The target is a (2Fe-2S)-binding protein from the bacterial phylum Spirochaetota, possibly a single domain of the full protein. Its site is made mostly of loops, with some helix, and mixes nonpolar side chains with charged ones. The binding, structures and outcomes described here are all predicted by computation, and none comes from an assay.

Target sequence: MPGITLTYVDGRRVEFEASPVVSVLVAAQRAGVALRHDCGGKAACGTCRVRVESGVTSPKTDRERHRLEAVGAGADERLACQARAGSDLRLAASLALGGPAVPGEPEGGRA

Starting binder, a minibinder of 69 residues: MMRLIRKYVRIYARRNGLSESEIRELTNIVMHGVKNEPPPESPREEEEMVRMITMMAFIHLMMRKAARQ

Folding the sequences together gives this model.
Amino acid sequence: MPGITLTYVDGRRVEFEASPVVSVLVAAQRAGVALRHDCGGKAACGTCRVRVESGVTSPKTDRERHRLEAVGAGADERLACQARAGSDLRLAASLALGGPAVPGEPEGGRA
Amino acid sequence: MMRLIRKYVRIYARRNGLSESEIRELTNIVMHGVKNEPPPESPREEEEMVRMITMMAFIHLMMRKAARQ
Repeated sequence: MPGITLTYVDGRRVEFEASPVVSVLVAAQRAGVALRHDCGGKAACGTCRVRVESGVTSPKTDRERHRLEAVGAGADERLACQARAGSDLRLAASLALGGPAVPGEPEGGRA
Repeated sequence: MMRLIRKYVRIYARRNGLSESEIRELTNIVMHGVKNEPPPESPREEEEMVRMITMMAFIHLMMRKAARQ
């Protein structure tokens, strides 16, 4: 069973197991691990974005690819609601659990 | 749905020389994975989903086999 290490934006880390046949989001939900998913896992919002630091993930579908492009995601980012673990994964959540969802939004207080 | 599952399971079976029992196990894993998904919105999305889930189910099958040794 693949093991997931997820690092949140604040540096906190959690570990959980993920069957290769369910999404990382479903695996997190089953393990009681919080992961932002404002649209409910439909690849519609991009708030479940994670950066893949290491490991192998499932192929992208067209729906995921289009959403990633729409939110300006980096090349190493996946939507946790779509991605499955093909190996042990090290992931970093791209958004804070309560942060804004709007793609391309300027980093407000830092500007 | 079952037609697409059989299509992709047969591809992996042929390419990897899967036994009859392995084909049945792979099919069951794929069916389980599909049950965890919201309904696809089009036939194209359905085929993409099944293709992706079958690949991941094959990886899962190989992990189970390695654990049995």

At the outset, the binder's third helix lies along the target from Asp62 and Arg63, past Ser58 and Pro59, to Pro20 and Pro2. Its second helix reaches the target's Val21 and Arg30, and the loop between these helices meets Arg63 and Arg84. Each trial makes replacements in the best binder so far, called the parent sequence, and is compared with it.

## Trial 1: I29Y and N36L

The variant with I29Y and N36L, both in the second helix, probably binds the target worse than the parent sequence. Tyr29 rests against the target's Val21, as isoleucine does, but Leu36 cannot make Asn36's hydrogen bond to the target's Arg30 and finds no lasting contact. The binder also shifts, gaining contacts such as Pro38 against the target's Lys42 while losing Glu37's salt bridge to Arg84 and Met63's contact with Pro2. Either replacement could be responsible.

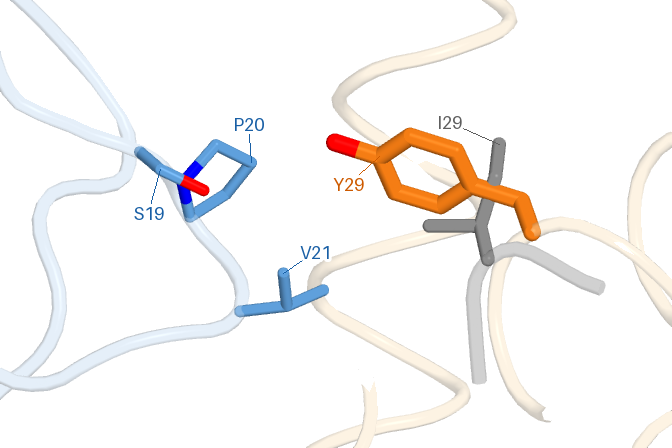
I29Y near the target's Ser19, Pro20 and Val21, with the old side chain in gray, the new one in orange and target residues in blue. These views use one predicted model apiece and draw its polar contacts as dashes; some don't hold up in repeat predictions, and the text doesn't count them.

## Trial 2: E48R

Computationally, the binder carrying E48R compares unfavorably with the parent sequence. Glu48, in the third helix, packs against the target's Thr61 and Asp62 and hydrogen bonds to the Asp62 backbone, although this brings like charges together. Arg48 trades these contacts for a salt bridge with Asp62. The close fit and backbone bond appear to be worth more than matching the charge.

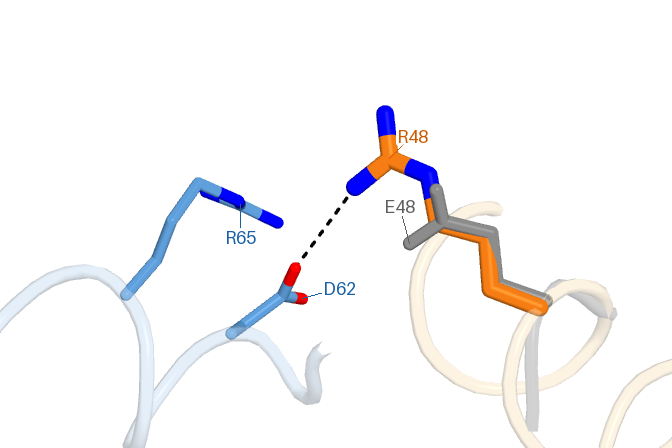
E48R with the target's Asp62 and Arg65, the old binder laid onto the new pose.

## Trial 3: E41D and E48R

With E41D and E48R together, the binder is predicted to bind less strongly than the parent sequence. No reliable placement emerges, so the new contacts are unknown. E48R alone still has a defined pose, which suggests that shortening Glu41, a loop residue paired with the target's Arg63, adds a further disturbance.

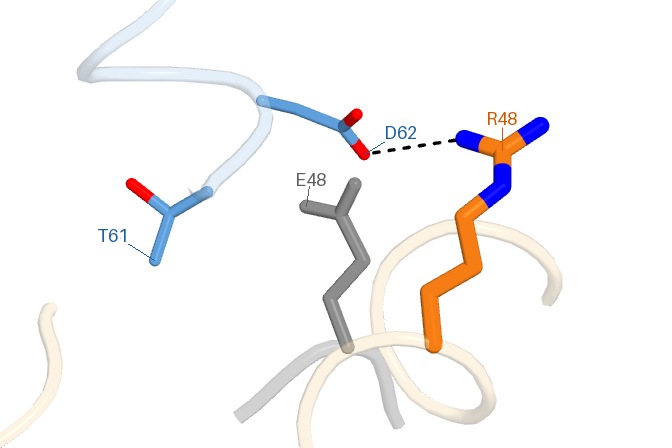
E48R beside the target's Thr61 and Asp62.

## Trial 4: E37K and A57L

If the binder is given E37K and A57L, it will likely bind the target far worse. Its position on the target becomes uncertain. Lysine puts a positive charge where the loop's Glu37 pairs with the target's Arg84, and leucine adds bulk where Ala57, in the third helix, only grazes the target's Val21. Repulsion and crowding are both plausible.

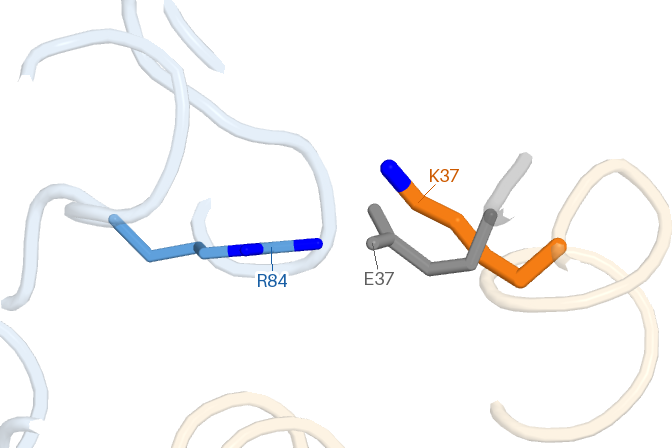
E37K near the target's Arg84, the variant laid onto the earlier design's pose.

## Trial 5: I29Y and M56Y

The variant with I29Y and M56Y probably binds far worse than the parent sequence. It has no dependable pose. Met56, in the third helix, normally fits against the target's Pro20, Ser58 and Arg84, and a rigid ring may not follow that surface as flexible methionine does. Tyr29 still reaches the target's Val21 in trial 1, so suspicion leans toward Tyr56, though it is not tested alone.

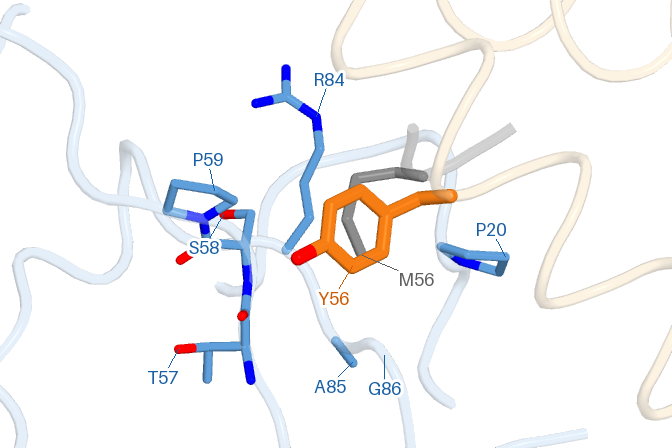
M56Y among target residues including Pro20, Ser58, Pro59 and Arg84.

## Trial 6: E48M and M63S

In the calculations, the binder carrying E48M and M63S compares unfavorably with the parent sequence. Again its placement is unresolved. Methionine lacks the carboxylate with which Glu48 can bond to the target's Asp62 backbone, and serine offers little of the nonpolar surface that Met63 lays against the target's Pro2 and Pro20. Both ends of the third helix may lose their hold.

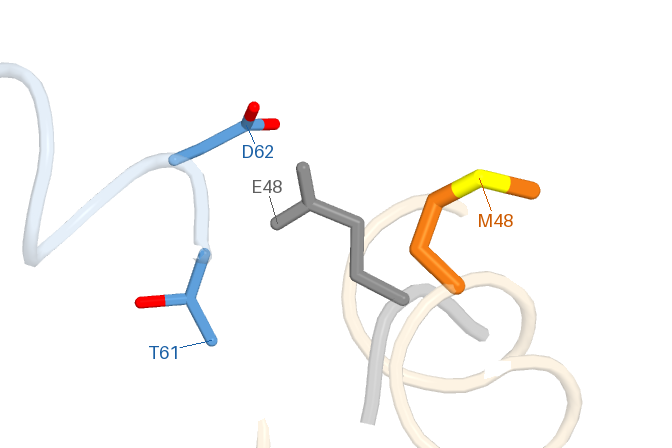
E48M beside the target's Thr61 and Asp62.

## Trial 7: H60V and M63W

The variant with H60V and M63W is expected to bind about as strongly as the parent sequence. Val60 takes over His60's contact with the target's Pro20, and Trp63 covers Pro2 and Pro20 as Met63 does. This end of the third helix seems to accept different shapes that keep the prolines covered. The pair is not carried forward.

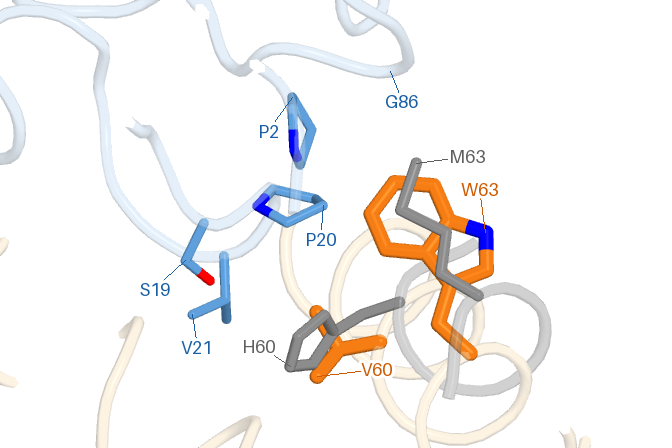
M63W and H60V around the target's Pro2, Ser19 and Pro20.

## Trial 8: N36H

Given N36H, the binder will likely bind the target much as before. Histidine keeps asparagine's hydrogen bond to the target's Arg30, and its ring also leans on Val22 and Arg30. The added contact brings no clear predicted gain, so the parent sequence stays unchanged.

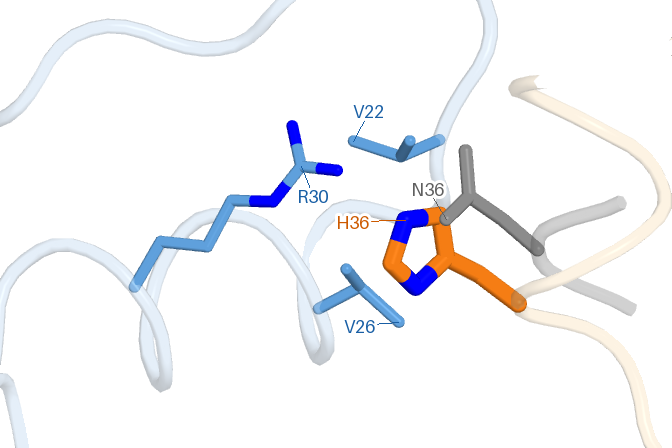
N36H with the target's Val22, Val26 and Arg30.

## Trial 9: R44W

The R44W variant probably binds the target worse. Arg44, early in the third helix, forms a salt bridge with the target's Asp62. Tryptophan merely lies against that aspartate, and the binder's Glu48 stops packing against it. A neutral ring is presumably a poor substitute for a positive partner here.

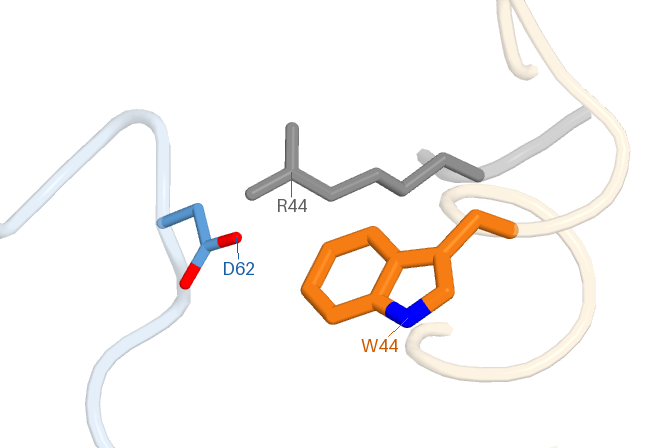
R44W beside the target's Asp62.

## Trial 10: E41L and H60E

Computationally, the binder carrying E41L and H60E compares favorably with the parent sequence. Leu41 gives up glutamate's salt bridge with the target's Arg63 and packs against that residue instead, as arginine's long hydrocarbon stem allows. Glu60 keeps histidine's contact with the target's Pro20 and adds a hydrogen bond to Ser19. Either change may supply the gain, and both enter the parent sequence.

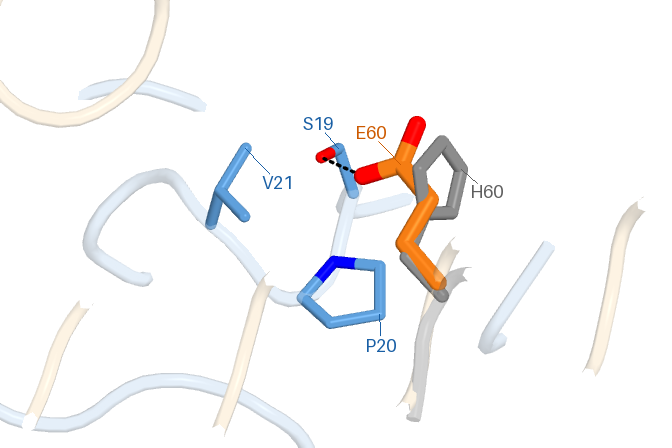
H60E with the target's Ser19, Pro20 and Val21.

## Trial 11: H32E and N36H

With H32E and N36H, the binder is predicted to bind more strongly than the parent sequence. His32, in the second helix, only brushes the target's Val21, Val22 and Arg30, whereas Glu32 forms a salt bridge with Arg30. His36 preserves the hydrogen bond to Arg30 and rests on the target's Val26. Since N36H makes little difference in trial 8, the salt bridge is the likelier cause, although the two may cooperate. Both are carried forward.

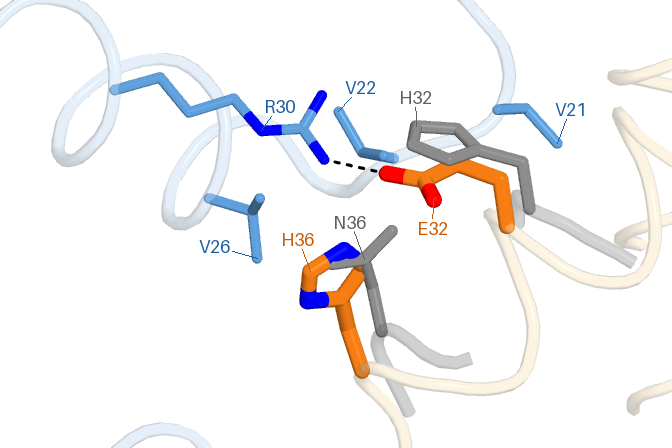
N36H and H32E near the target's Val21, Val22, Val26 and Arg30.

## Trial 12: E45D

If the binder is given E45D, it will likely bind the target better. Aspartate keeps Glu45's salt bridge with the target's Arg63 and also packs against it, while the binder's Pro38 gains contact with the target's Lys42. The shorter side chain may let this end of the third helix and the adjoining loop sit closer. Asp45 joins the parent sequence.

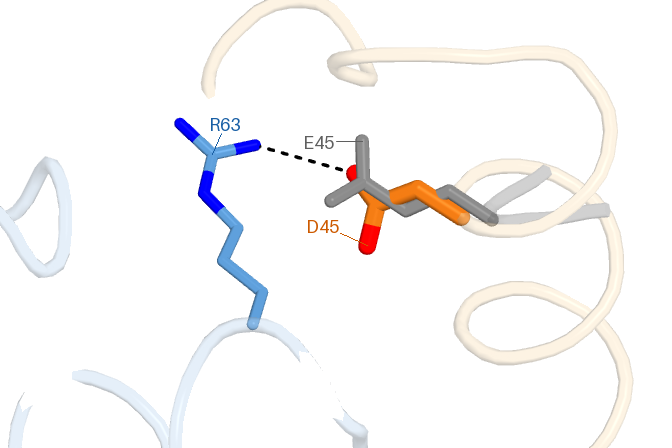
E45D beside the target's Arg63.

## Trial 13: E32Y and A57M

The variant with E32Y and A57M probably binds far worse than the parent sequence. No trustworthy pose is found. Tyrosine removes the charge that pairs Glu32 with the target's Arg30, and methionine enlarges Ala57 near the target's Val21. Position 32 is compatible with a defined pose without that salt bridge in earlier designs, so added bulk at either position may matter too.

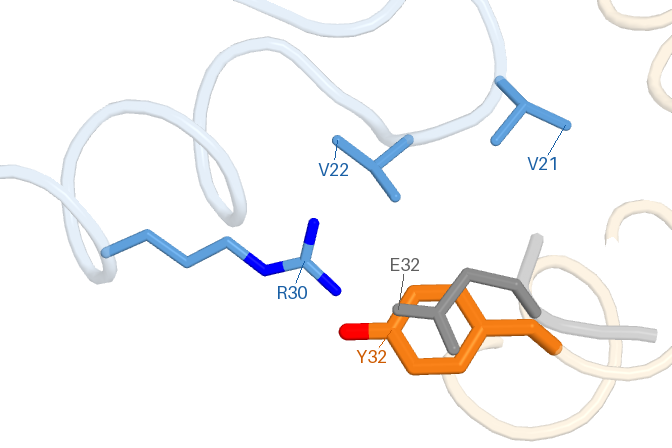
E32Y near the target's Val21, Val22 and Arg30, the variant laid onto the earlier design's pose.

## Trial 14: M52E

In the calculations, the binder carrying M52E compares very unfavorably with the parent sequence. Met52, midway along the third helix, packs against the target's Ser58 and Arg84. Glutamate hydrogen bonds to Ser58 but forms no salt bridge with Arg84, which the binder's Ile53 now touches. Farther off, Pro39 loses its backbone hydrogen bond to the target's Arg63, and Glu48 its packing against Asp62. A charge amid the interface likely pays a cost for shedding water that the new bond cannot repay.

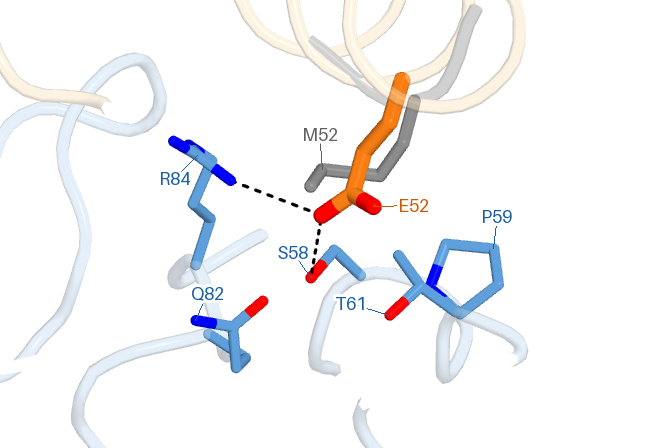
M52E among target residues including Ser58, Pro59 and Arg84.

## Trial 15: E32T and E48S

The variant with E32T and E48S is expected to bind less strongly than the parent sequence. Thr32 loses the salt bridge to the target's Arg30 and makes no stable contact. Ser48 retains the packing against the target's Thr61 and Asp62 and the backbone hydrogen bond, without the like charge, and the binder's Met52 now reaches Thr61. The contacts therefore point to position 32, though neither replacement is isolated.

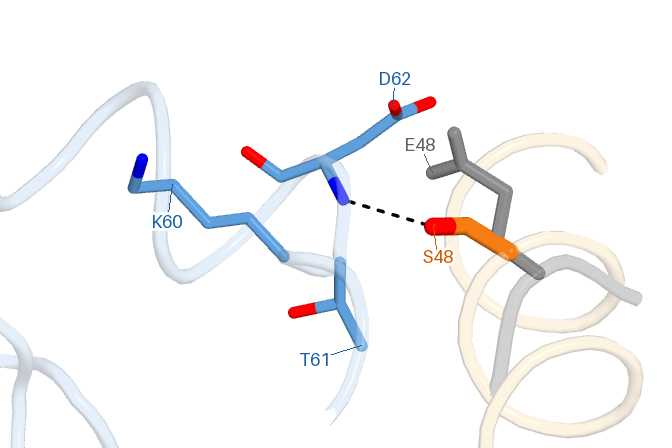
E48S with the target's Lys60, Thr61 and Asp62.

## Trial 16: D45E and A57L

Given D45E and A57L, the binder will likely bind the target far worse. It cannot be placed with confidence. D45E simply restores the glutamate of trial 11, which pairs with the target's Arg63, so this variant differs from that design only by Leu57. That implicates leucine, which may crowd the target's Val21 or disturb the binder's own helix packing.

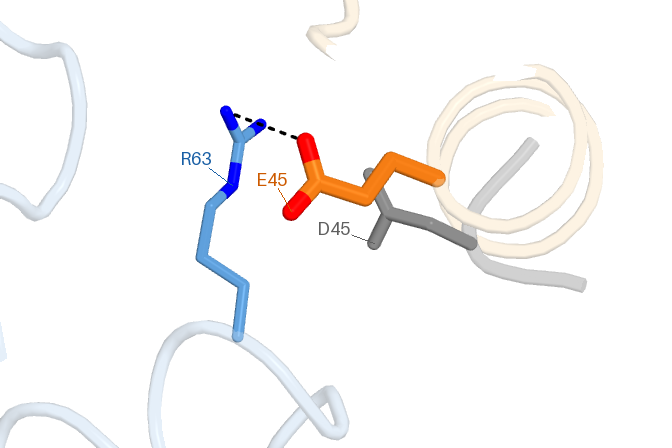
D45E beside the target's Arg63.

## Trial 17: P38L

The P38L variant probably binds the target worse. Leucine touches the target's Lys42 as proline does, but the binder's Asp45 no longer packs against the target's Arg63. Proline restricts the backbone, so replacing it may loosen the loop that leads into the third helix.

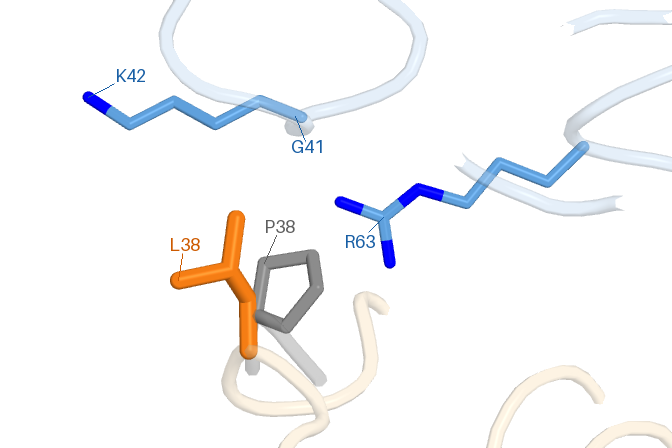
P38L with the target's Gly41, Lys42 and Arg63.

## The resulting binder

The best design overall comes from trial 12 and carries H32E, N36H, E41L, E45D and H60E. It is predicted to bind far better than the starting binder, with a confidently modelled interface.

Final sequence: MMRLIRKYVRIYARRNGLSESEIRELTNIVMEGVKHEPPPLSPRDEEEMVRMITMMAFIELMMRKAARQ

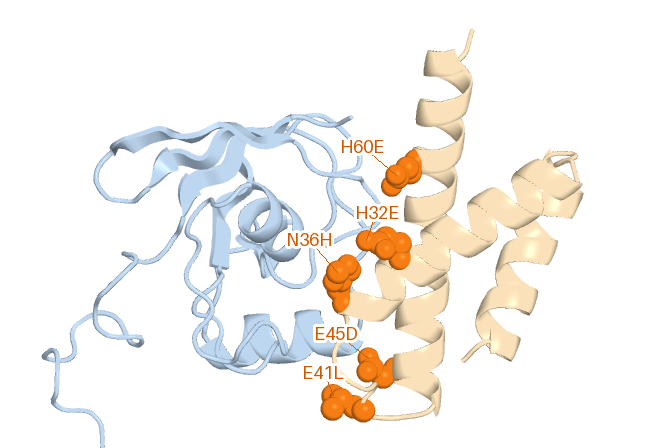
The final complex, with the target in pale blue, the binder in pale orange and side chains that differ from the start as orange spheres.

## What the target asks of a binder

The predictions favor a largely nonpolar face on the third helix. The binder's Met52, Met55 and Met56 cover the target around Ser58, Pro59 and Arg84, while Ile59 and Met63 meet Pro20, and Ile29 from the second helix meets Val21. Positions 60 and 63 allow some variety, and the best design's Glu60 also bonds to the target's Ser19.

Around this face, the predictions favor acidic partners for the target's arginines: Glu32 for Arg30, supported by a hydrogen bond from position 36, Glu37 for Arg84, and the short Asp45 for Arg63, with Leu41 packed alongside. The target's Asp62 is best served by a positive Arg44 and a residue at position 48 that can bond to its backbone. Pro38 is preferred in the loop.

The predictions disfavor a negative charge at position 52, arginine at 48, tryptophan at 44 and anything larger than alanine tried at 57. Tyrosine at 29 or 56 and lysine at 37 are also suspect, though they appear only in paired replacements.